Designing a nanobody against 6-carboxy-5,6,7,8-tetrahydropterin synthase

The chemical problem at this site was how to cover exposed hydrophobic side chains while accommodating the charged and polar groups among them. The surface was mostly helical and belonged to 6-carboxy-5,6,7,8-tetrahydropterin synthase from Actinomycetes. Every structure and every shift in binding described here came from computation, not experiment.

The target sequence: MFEITKRFTIEAAHFLPLVPDQHPCANMHGHSYVVEVSVAGELDEYGWVMDFAEIGSVFEPIRTLLDHRLLNDVAGLENPTSEIMSQWIFESMRPNVPRLAWVKVSETATSSSTYRPG

The starting nanobody: QVQLQESGGGLVQAGGSLRLSCAASGHKYAPFDMGWFRQAPGKEREFVGAIGIPASSTSYADSVKDRFTISRDNAKNTVYLEMNNLKPEDTAVYYCAASEEILLDPDEAEKYDYWGQGTQVTVSS

Structure prediction before any mutation:
Amino acid sequence: MFEITKRFTIEAAHFLPLVPDQHPCANMHGHSYVVEVSVAGELDEYGWVMDFAEIGSVFEPIRTLLDHRLLNDVAGLENPTSEIMSQWIFESMRPNVPRLAWVKVSETATSSSTYRPG
Amino acid sequence: QVQLQESGGGLVQAGGSLRLSCAASGHKYAPFDMGWFRQAPGKEREFVGAIGIPASSTSYADSVKDRFTISRDNAKNTVYLEMNNLKPEDTAVYYCAASEEILLDPDEAEKYDYWGQGTQVTVSS
């Protein structure tokens, strides 16, 4: 059994509406998000779990929607923590990537959130 | 060559309920946003509601809010429109539409790439 991962970058702004007003994240601010998408499975006749280009094609509408945008304007991302983003992206890709294993969203080089169904 | 096929239309008494289905086929990837529109005789086509992926991304026209519910079965590539408490003014041809993009404004018909042929809903008084 193999697991493959493809990484994407999204530049976006957000604010966290549910934190106390004095919390820094209550103010609009931006991140260079790294989104990692993992697919698990057996190898096909080409020796692939899945073509990386296909993962990219399924992700592209998500990238187009989120990149250079205020995330809070996107339905389902009104409270756009990295946890909620990872789940939102997972659920958006899952119908087209049945073997999607997890989605990880990193706000910084040292902090990330991973969503796995289960 | 994405194809959309509506079904479930018919004649129903006012106050009744009906469920429409829209099956999508012929595409490599399931469409991200799917919408329902309707057109009554002599009137312009109007937005009814839309559902995205994930299914929690729903929106509705004010005239049908709280009476209509959109749901999605991704395993069957099918979207449903549950219509409750139907009124004579709901009489129309109902069209299913799909977009390859995720839409910020799903009530804009020109943003949808594919359309079904429509199914007639008639609500008698």
């Amino acid at each position: 059994m193999f697991e493959i991962t493809k990484r994407f970058t999204i530049e976006a702004a957000h604010f966290l509406p549910l934190v106390p007003d004095q919390h820094p994240c209550a103010n609009m601010h931006g991140h260079s998000y790294v989104v990692e998408v993992s697919v698990a499975g057996e190898l096909d006749e080409y020796g692939w779990v899945m073509d990386f280009a296909e993962i990219g094609s399924v992700f592209e509408p998500i990238r187009t929607l989120l990149d250079h945008r205020l995330l809070n304007d996107v339905a389902g991302l009104e409270n756009p923590t990295s946890e909620i983003m990872s789940q939102w992206i997972f659920e958006s890709m899952r119908p087209n990537v049945p073997r999607l294993a997890w989605v990880k969203v990193s706000e910084t080089a040292t902090s990330s959130s991973t969503y796995r169904p289960g | 060559q994405v194809q959309l096929q509506e079904s479930g239309g018919g004649l129903v008494q006012a106050g009744g309920s009906l469920r429409l289905s829209c099956a999508a086929s012929g595409h490599k990837y399931a469409p991200f946003d799917m919408g329902w529109f309707r057109q009554a005789p002599g009137k312009e086509r109007e937005f009814v509601g839309a559902i995205g992926i994930p299914a929690s991304s729903t929106s509705y026209a004010d005239s049908v809010k709280d009476r209509f519910t959109i749901s999605r079965d991704n395993a069957k590539n099918t979207v449903y429109l549950e219509m409750n408490n139907l009124k004579p003014e709901d009489t129309a041809v109902y069209y299913c539409a799909a977009s390859e993009e995720i839409l910020l404004d799903p009530d804009e018909a020109e943003k949808y790439d594919y359309w079904g042929q429509g199914t007639q809903v008639t609500v008698s008084s």

Numbering ran sequentially along each chain, without an antibody scheme. Each design was made from, and compared with, the best one so far, called the template. All swaps were in the nanobody.

1. The first design combined Lys28Ile, Tyr29Leu and Ala30Pro in CDR1. Lys28 had formed a salt bridge with target Glu54, Tyr29 had rested on target Val58 and Asn96, and the backbone of Ala30 had hydrogen-bonded to that asparagine. The design underperformed in silico, so the starting sequence remained the template. No reliable binding pose emerged. Losing the charge pair, shrinking the tyrosine or constraining the backbone could each have been responsible.

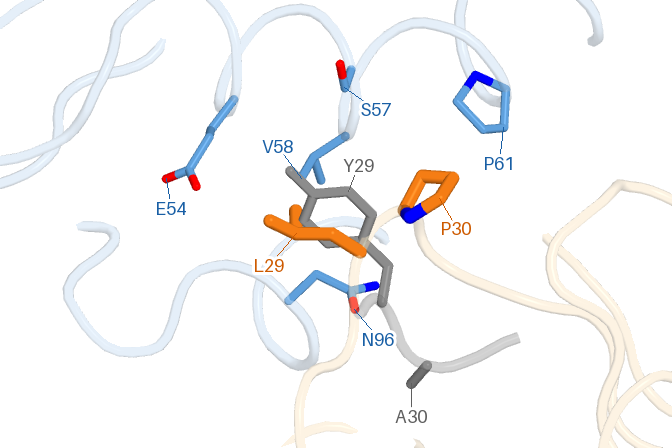
Tyr29Leu and Ala30Pro near target Glu54, Val58 and Asn96, with old side chains gray, new ones orange and target residues blue. Here and below, any dashes link polar atoms that lie close in one sampled model; the text follows the consensus of the predictions, so the two can differ.

2. Lys28Tyr and Tyr29Ser replaced the lysine paired with target Glu54 and the ring lying on target Val58 and Asn96. By the score, this was inferior to the template. Its placement was uncertain, but tyrosine could not supply a positive charge, and serine probably covered little of the valine.

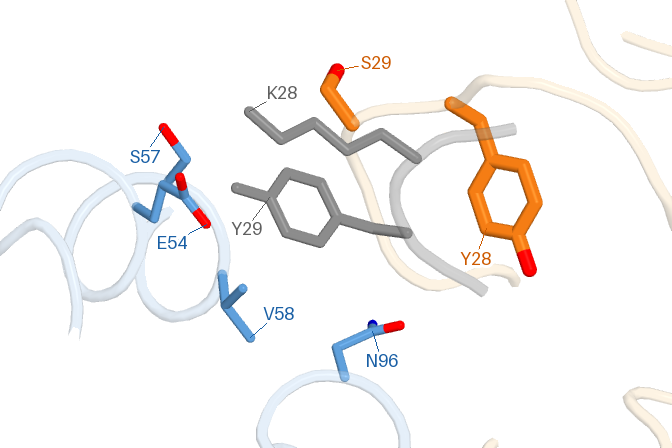
Lys28Tyr and Tyr29Ser, overlaid on the template's pose, near target Glu54, Val58 and Asn96.

3. Tyr29Trp enlarged the ring on target Val58 and Asn96, while Ile53Trp replaced a CDR2 residue that sat against target Ser92 and Pro95. Together they were expected to hurt binding. The model could not settle on a complex, perhaps because one or both indoles fitted poorly against these helices.

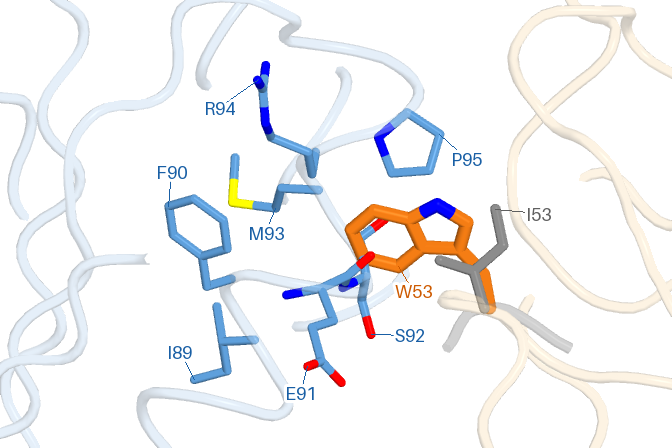
Ile53Trp, overlaid on the template's pose, near target Glu91, Ser92 and Pro95.

4. Phe32Leu came with Ile53Thr. In CDR1, Phe32 had contacted target Pro61, Ile62 and Ser92, and Ile53 had met target Ser92 and Pro95. The pair underperformed in silico and yielded no trustworthy pose. Both replacements offered less nonpolar surface, which may have loosened the packing around the two target prolines.

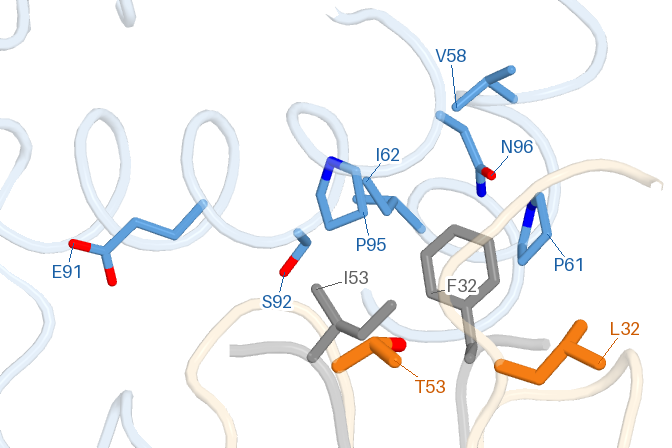
Phe32Leu and Ile53Thr, overlaid on the template's pose, near target Pro61, Ile62, Ser92 and Pro95.

5. This design carried Tyr29Gln, Ile53His and Ser57Trp. Tyr29 had covered target Val58 and Asn96, Ile53 had leaned on target Ser92 and Pro95, and Ser57 in CDR2 had only grazed target Ala75 and Trp88. The score rated it inferior. With no dependable contacts to inspect, one possibility was that polar side chains at two packing positions cost more than the tryptophan could return.

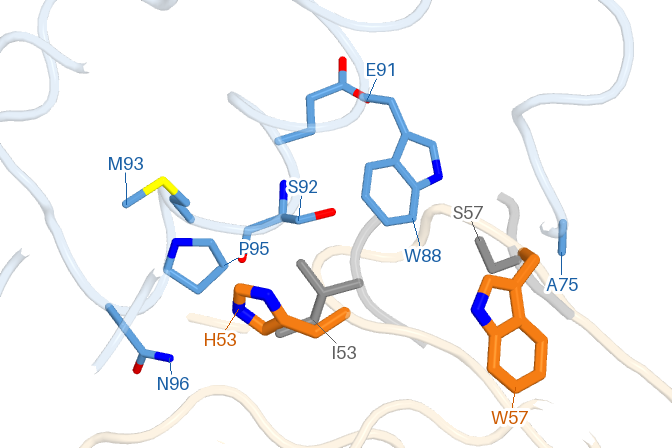
Ile53His and Ser57Trp, overlaid on the template's pose, near target Ala75, Trp88, Ser92 and Pro95.

6. Phe32Leu returned, now with Ser57Asn, changing the ring on target Pro61, Ile62 and Ser92 and the serine at the edge of target Ala75 and Trp88. The combination was expected to hurt, and its docking was unresolved. Two inferior designs now shared Leu32, which cast suspicion on losing the ring, although neither tested that alone.

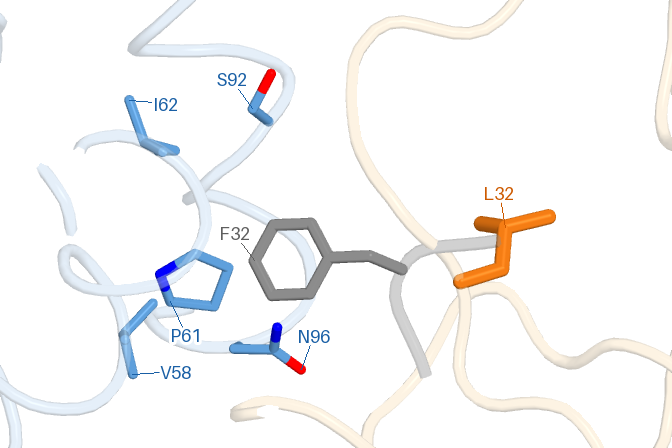
Phe32Leu near target Pro61, Ile62 and Ser92.

7. Tyr29Arg and Phe32Val removed two CDR1 aromatics, one from target Val58 and Asn96, the other from target Pro61, Ile62 and Ser92. In silico, the result underperformed the template. No convincing arrangement was found. A flexible cation and a short branched side chain were plausibly poor substitutes for two broad, flat faces.

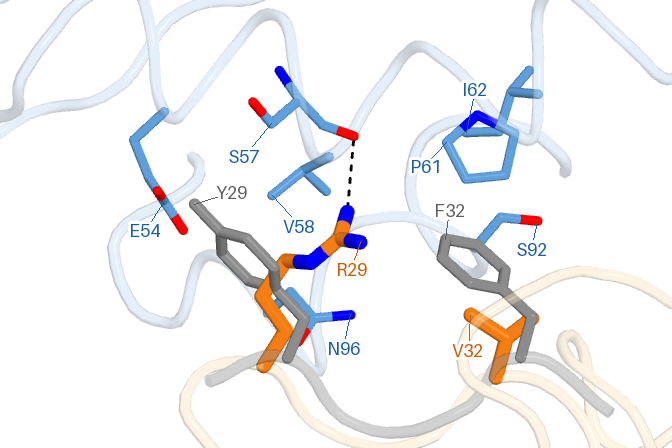
Tyr29Arg and Phe32Val near target Val58, Pro61, Ile62 and Asn96.

8. Tyr29Asn and Phe32Gln altered those same two contacts, and Leu104Ile changed a CDR3 residue lying against target Leu65 and Arg69. This design was inferior by the score and could not be placed with confidence. Amides probably suited the nonpolar patch less well than rings had, and any effect of the leucine swap was hidden among the others.

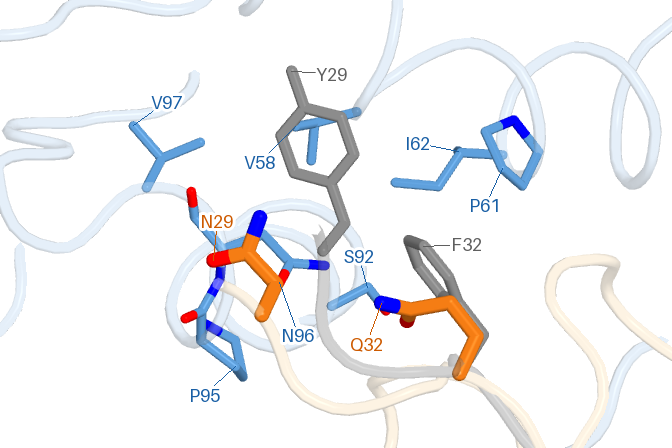
Tyr29Asn and Phe32Gln, overlaid on the template's pose, near target Val58, Pro61, Ile62 and Asn96.

9. Ala30Ser was paired with Ile53Tyr. Ala30 had bonded through its backbone to target Asn96, and Ile53 had touched target Ser92 and Pro95. These swaps were expected to hurt, and the pose was left in doubt. Serine could in principle have kept the backbone bond, so the bulky tyrosine seemed the likelier difficulty.

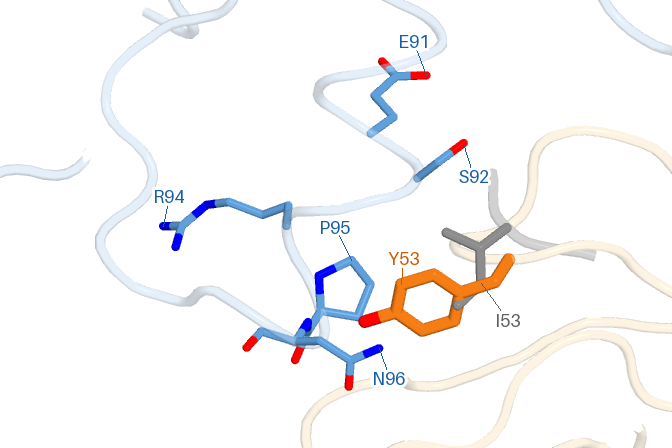
Ile53Tyr, overlaid on the template's pose, near target Ser92, Pro95 and Asn96.

10. Lys28Glu, Ile53Pro and Ile102Val reached all three CDRs. The old residues had met, respectively, target Glu54, target Ser92 and Pro95, and target Pro61, Ile62 and Leu65. The design underperformed in silico, leaving the template unchanged. No credible complex was available to explain why, though the new glutamate might have repelled target Glu54, and the other swaps might have thinned the packing.

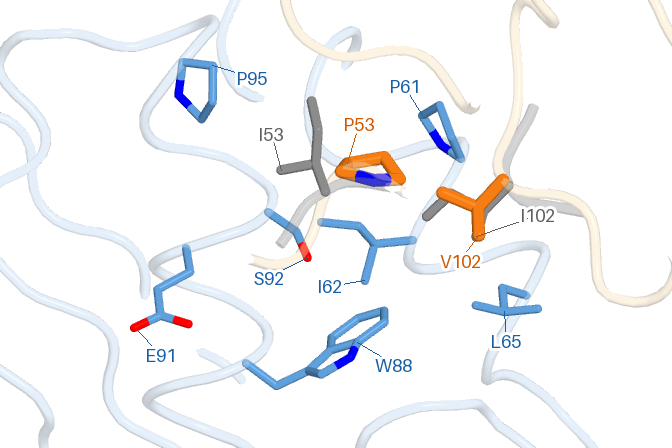
Ile53Pro and Ile102Val, overlaid on the template's pose, near target Pro61, Leu65, Ser92 and Pro95.

11. Pro54Asn in CDR2 came with Glu100Trp in CDR3. Pro54 had rested on target Glu91 and Ser92, while Glu100 had merely brushed target Pro61. The design was far superior by the score and became the template. Asn54 kept the contact with target Glu91, Trp100 still only skimmed target Pro61, and neither Asn54 nor Phe32 now packed against target Ser92. These contacts did not explain the gain. A freer CDR2 backbone or the removal of a negative charge might have contributed, but the swaps were not tested separately.

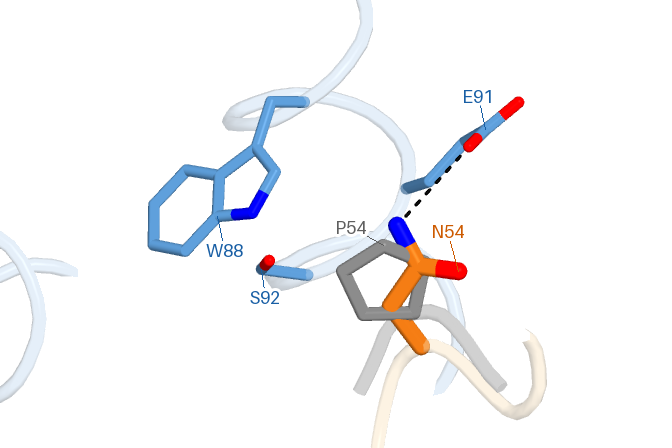
Pro54Asn near target Trp88, Glu91 and Ser92.

12. On the new template, Phe32Pro and Ile53Asn replaced the ring against target Pro61 and the isoleucine against target Ser92 and Pro95. They were expected to hurt severely and were dropped. The complex lost its defined pose, probably because two hydrophobic contacts were disturbed at once, and proline may also have distorted CDR1.

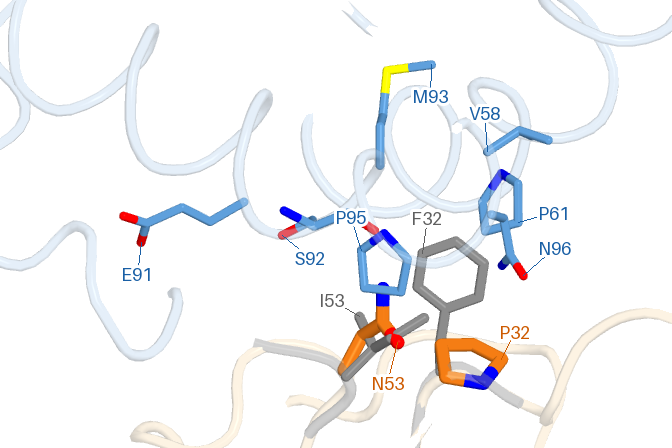
Phe32Pro and Ile53Asn, overlaid on the template's pose, near target Pro61, Ser92 and Pro95.

13. Ile53Arg and Asn54Asp put charges at neighboring CDR2 positions, where Ile53 had touched target Ser92 and Pro95 and Asn54 had touched target Glu91. This design underperformed by a wide margin in silico. Its geometry was unreliable, but the aspartate could have been repelled by target Glu91, and arginine may have been a poor partner for the target proline.

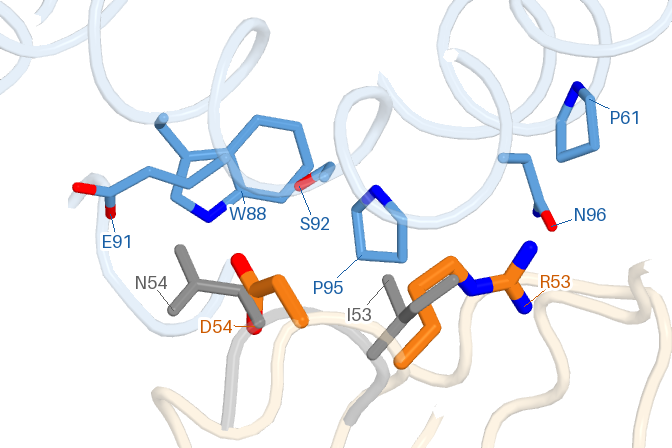
Ile53Arg and Asn54Asp, overlaid on the template's pose, near target Glu91, Ser92 and Pro95.

14. Tyr29Lys accompanied Glu101Val. Tyr29 had lain on target Val58 and Asn96, whereas Glu101 in CDR3 had made only glancing contact with target Pro61 and Thr64. The score judged the pair far inferior, and no firm pose resulted. Losing the tyrosine was the more obvious suspect, since every design that replaced it had fared worse, though a role for Glu101 could not be excluded.

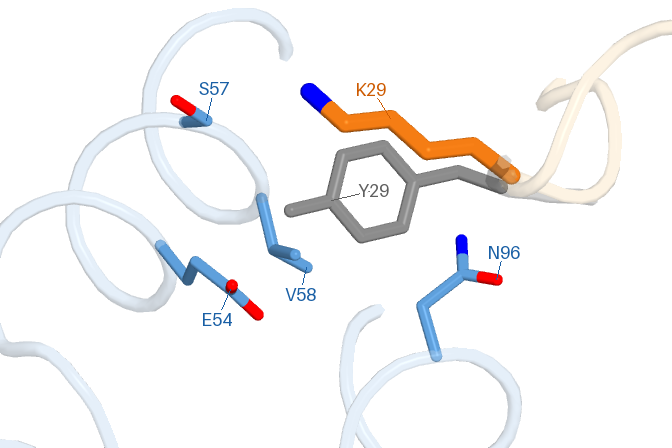
Tyr29Lys, overlaid on the template's pose, near target Glu54, Val58 and Asn96.

15. Ala30Asn and Ser57Arg changed the residue whose backbone bonded to target Asn96 and a serine that scarcely reached target Ala75. The design outperformed the template in silico and took its place. Asn30 preserved the backbone bond, and Arg57 packed against target Ala75 and Trp88. Nearby, the nanobody's Asn54 gained a hydrogen bond to the backbone of target Trp88 and a contact with target Ser92. Arginine's reach and its ability to lie along an aromatic ring offered a plausible explanation, although its share could not be separated from that of Asn30.

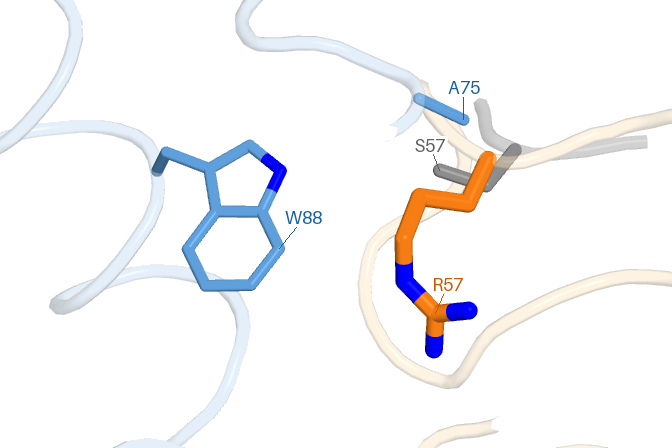
Ser57Arg near target Ala75 and Trp88.

16. Phe32Tyr was combined with Ala55Leu in CDR2 and Asp105Asn in CDR3. Phe32 had by then been resting on target Val58 and Pro61, while the other two had no persistent target contact. The swaps were expected to help, and all three were carried forward. Tyr32 stayed against target Pro61 and hydrogen-bonded to the backbone of target Val58, though Asn54 lost a hydrogen bond to target Ser92. Leu55 and Asn105 still made no lasting contact. Keeping the ring while adding a hydroxyl was the most visible candidate for the gain, but indirect effects of the other swaps remained possible.

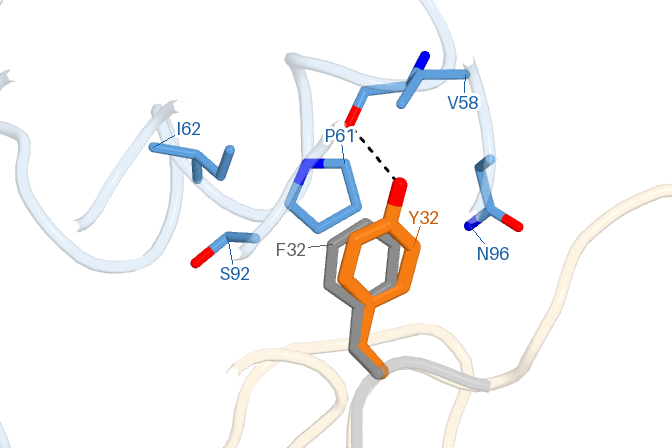
Phe32Tyr near target Val58, Pro61 and Ile62.

Design 16 was the best overall, far superior to the start by the score and with a confidently modelled interface. It carried Ala30Asn, Phe32Tyr, Pro54Asn, Ala55Leu, Ser57Arg, Glu100Trp and Asp105Asn.

Its sequence: QVQLQESGGGLVQAGGSLRLSCAASGHKYNPYDMGWFRQAPGKEREFVGAIGINLSRTSYADSVKDRFTISRDNAKNTVYLEMNNLKPEDTAVYYCAASWEILLNPDEAEKYDYWGQGTQVTVSS

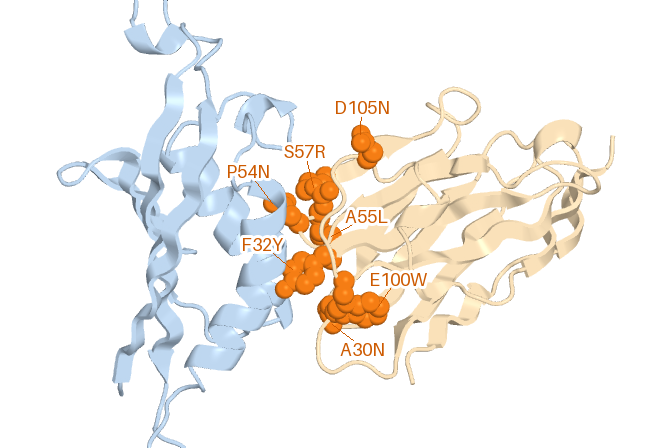
The whole final complex, with the target pale blue, the nanobody pale orange and side chains that differ from the start as orange spheres.

For this target, the predictions favored a nonpolar center bordered by specific polar contacts. In CDR1, that meant a positive Lys28 opposite target Glu54, Tyr29 over target Val58 and Asn96, a backbone at position 30 able to bond to target Asn96, and an aromatic ring at 32 against target Pro61, with tyrosine adding a hydrogen bond. In CDR2, they favored the compact, hydrophobic Ile53 on target Ser92 and Pro95, a neutral Asn54 beside target Glu91, and the long Arg57 on target Ala75 and Trp88. Framework Asn74 also touched target Pro95. In CDR3, aliphatic Ile102 and Leu104 covered the patch around target Leu65, and Trp100 accompanied the largest gain despite little direct contact.

The predictions disfavored designs that replaced Lys28, Tyr29 or Ile53, gave up the ring at 32, or placed an acid opposite target Glu54 or Glu91. Because every design changed several residues at once, these preferences were inferences from combinations rather than tests of single swaps.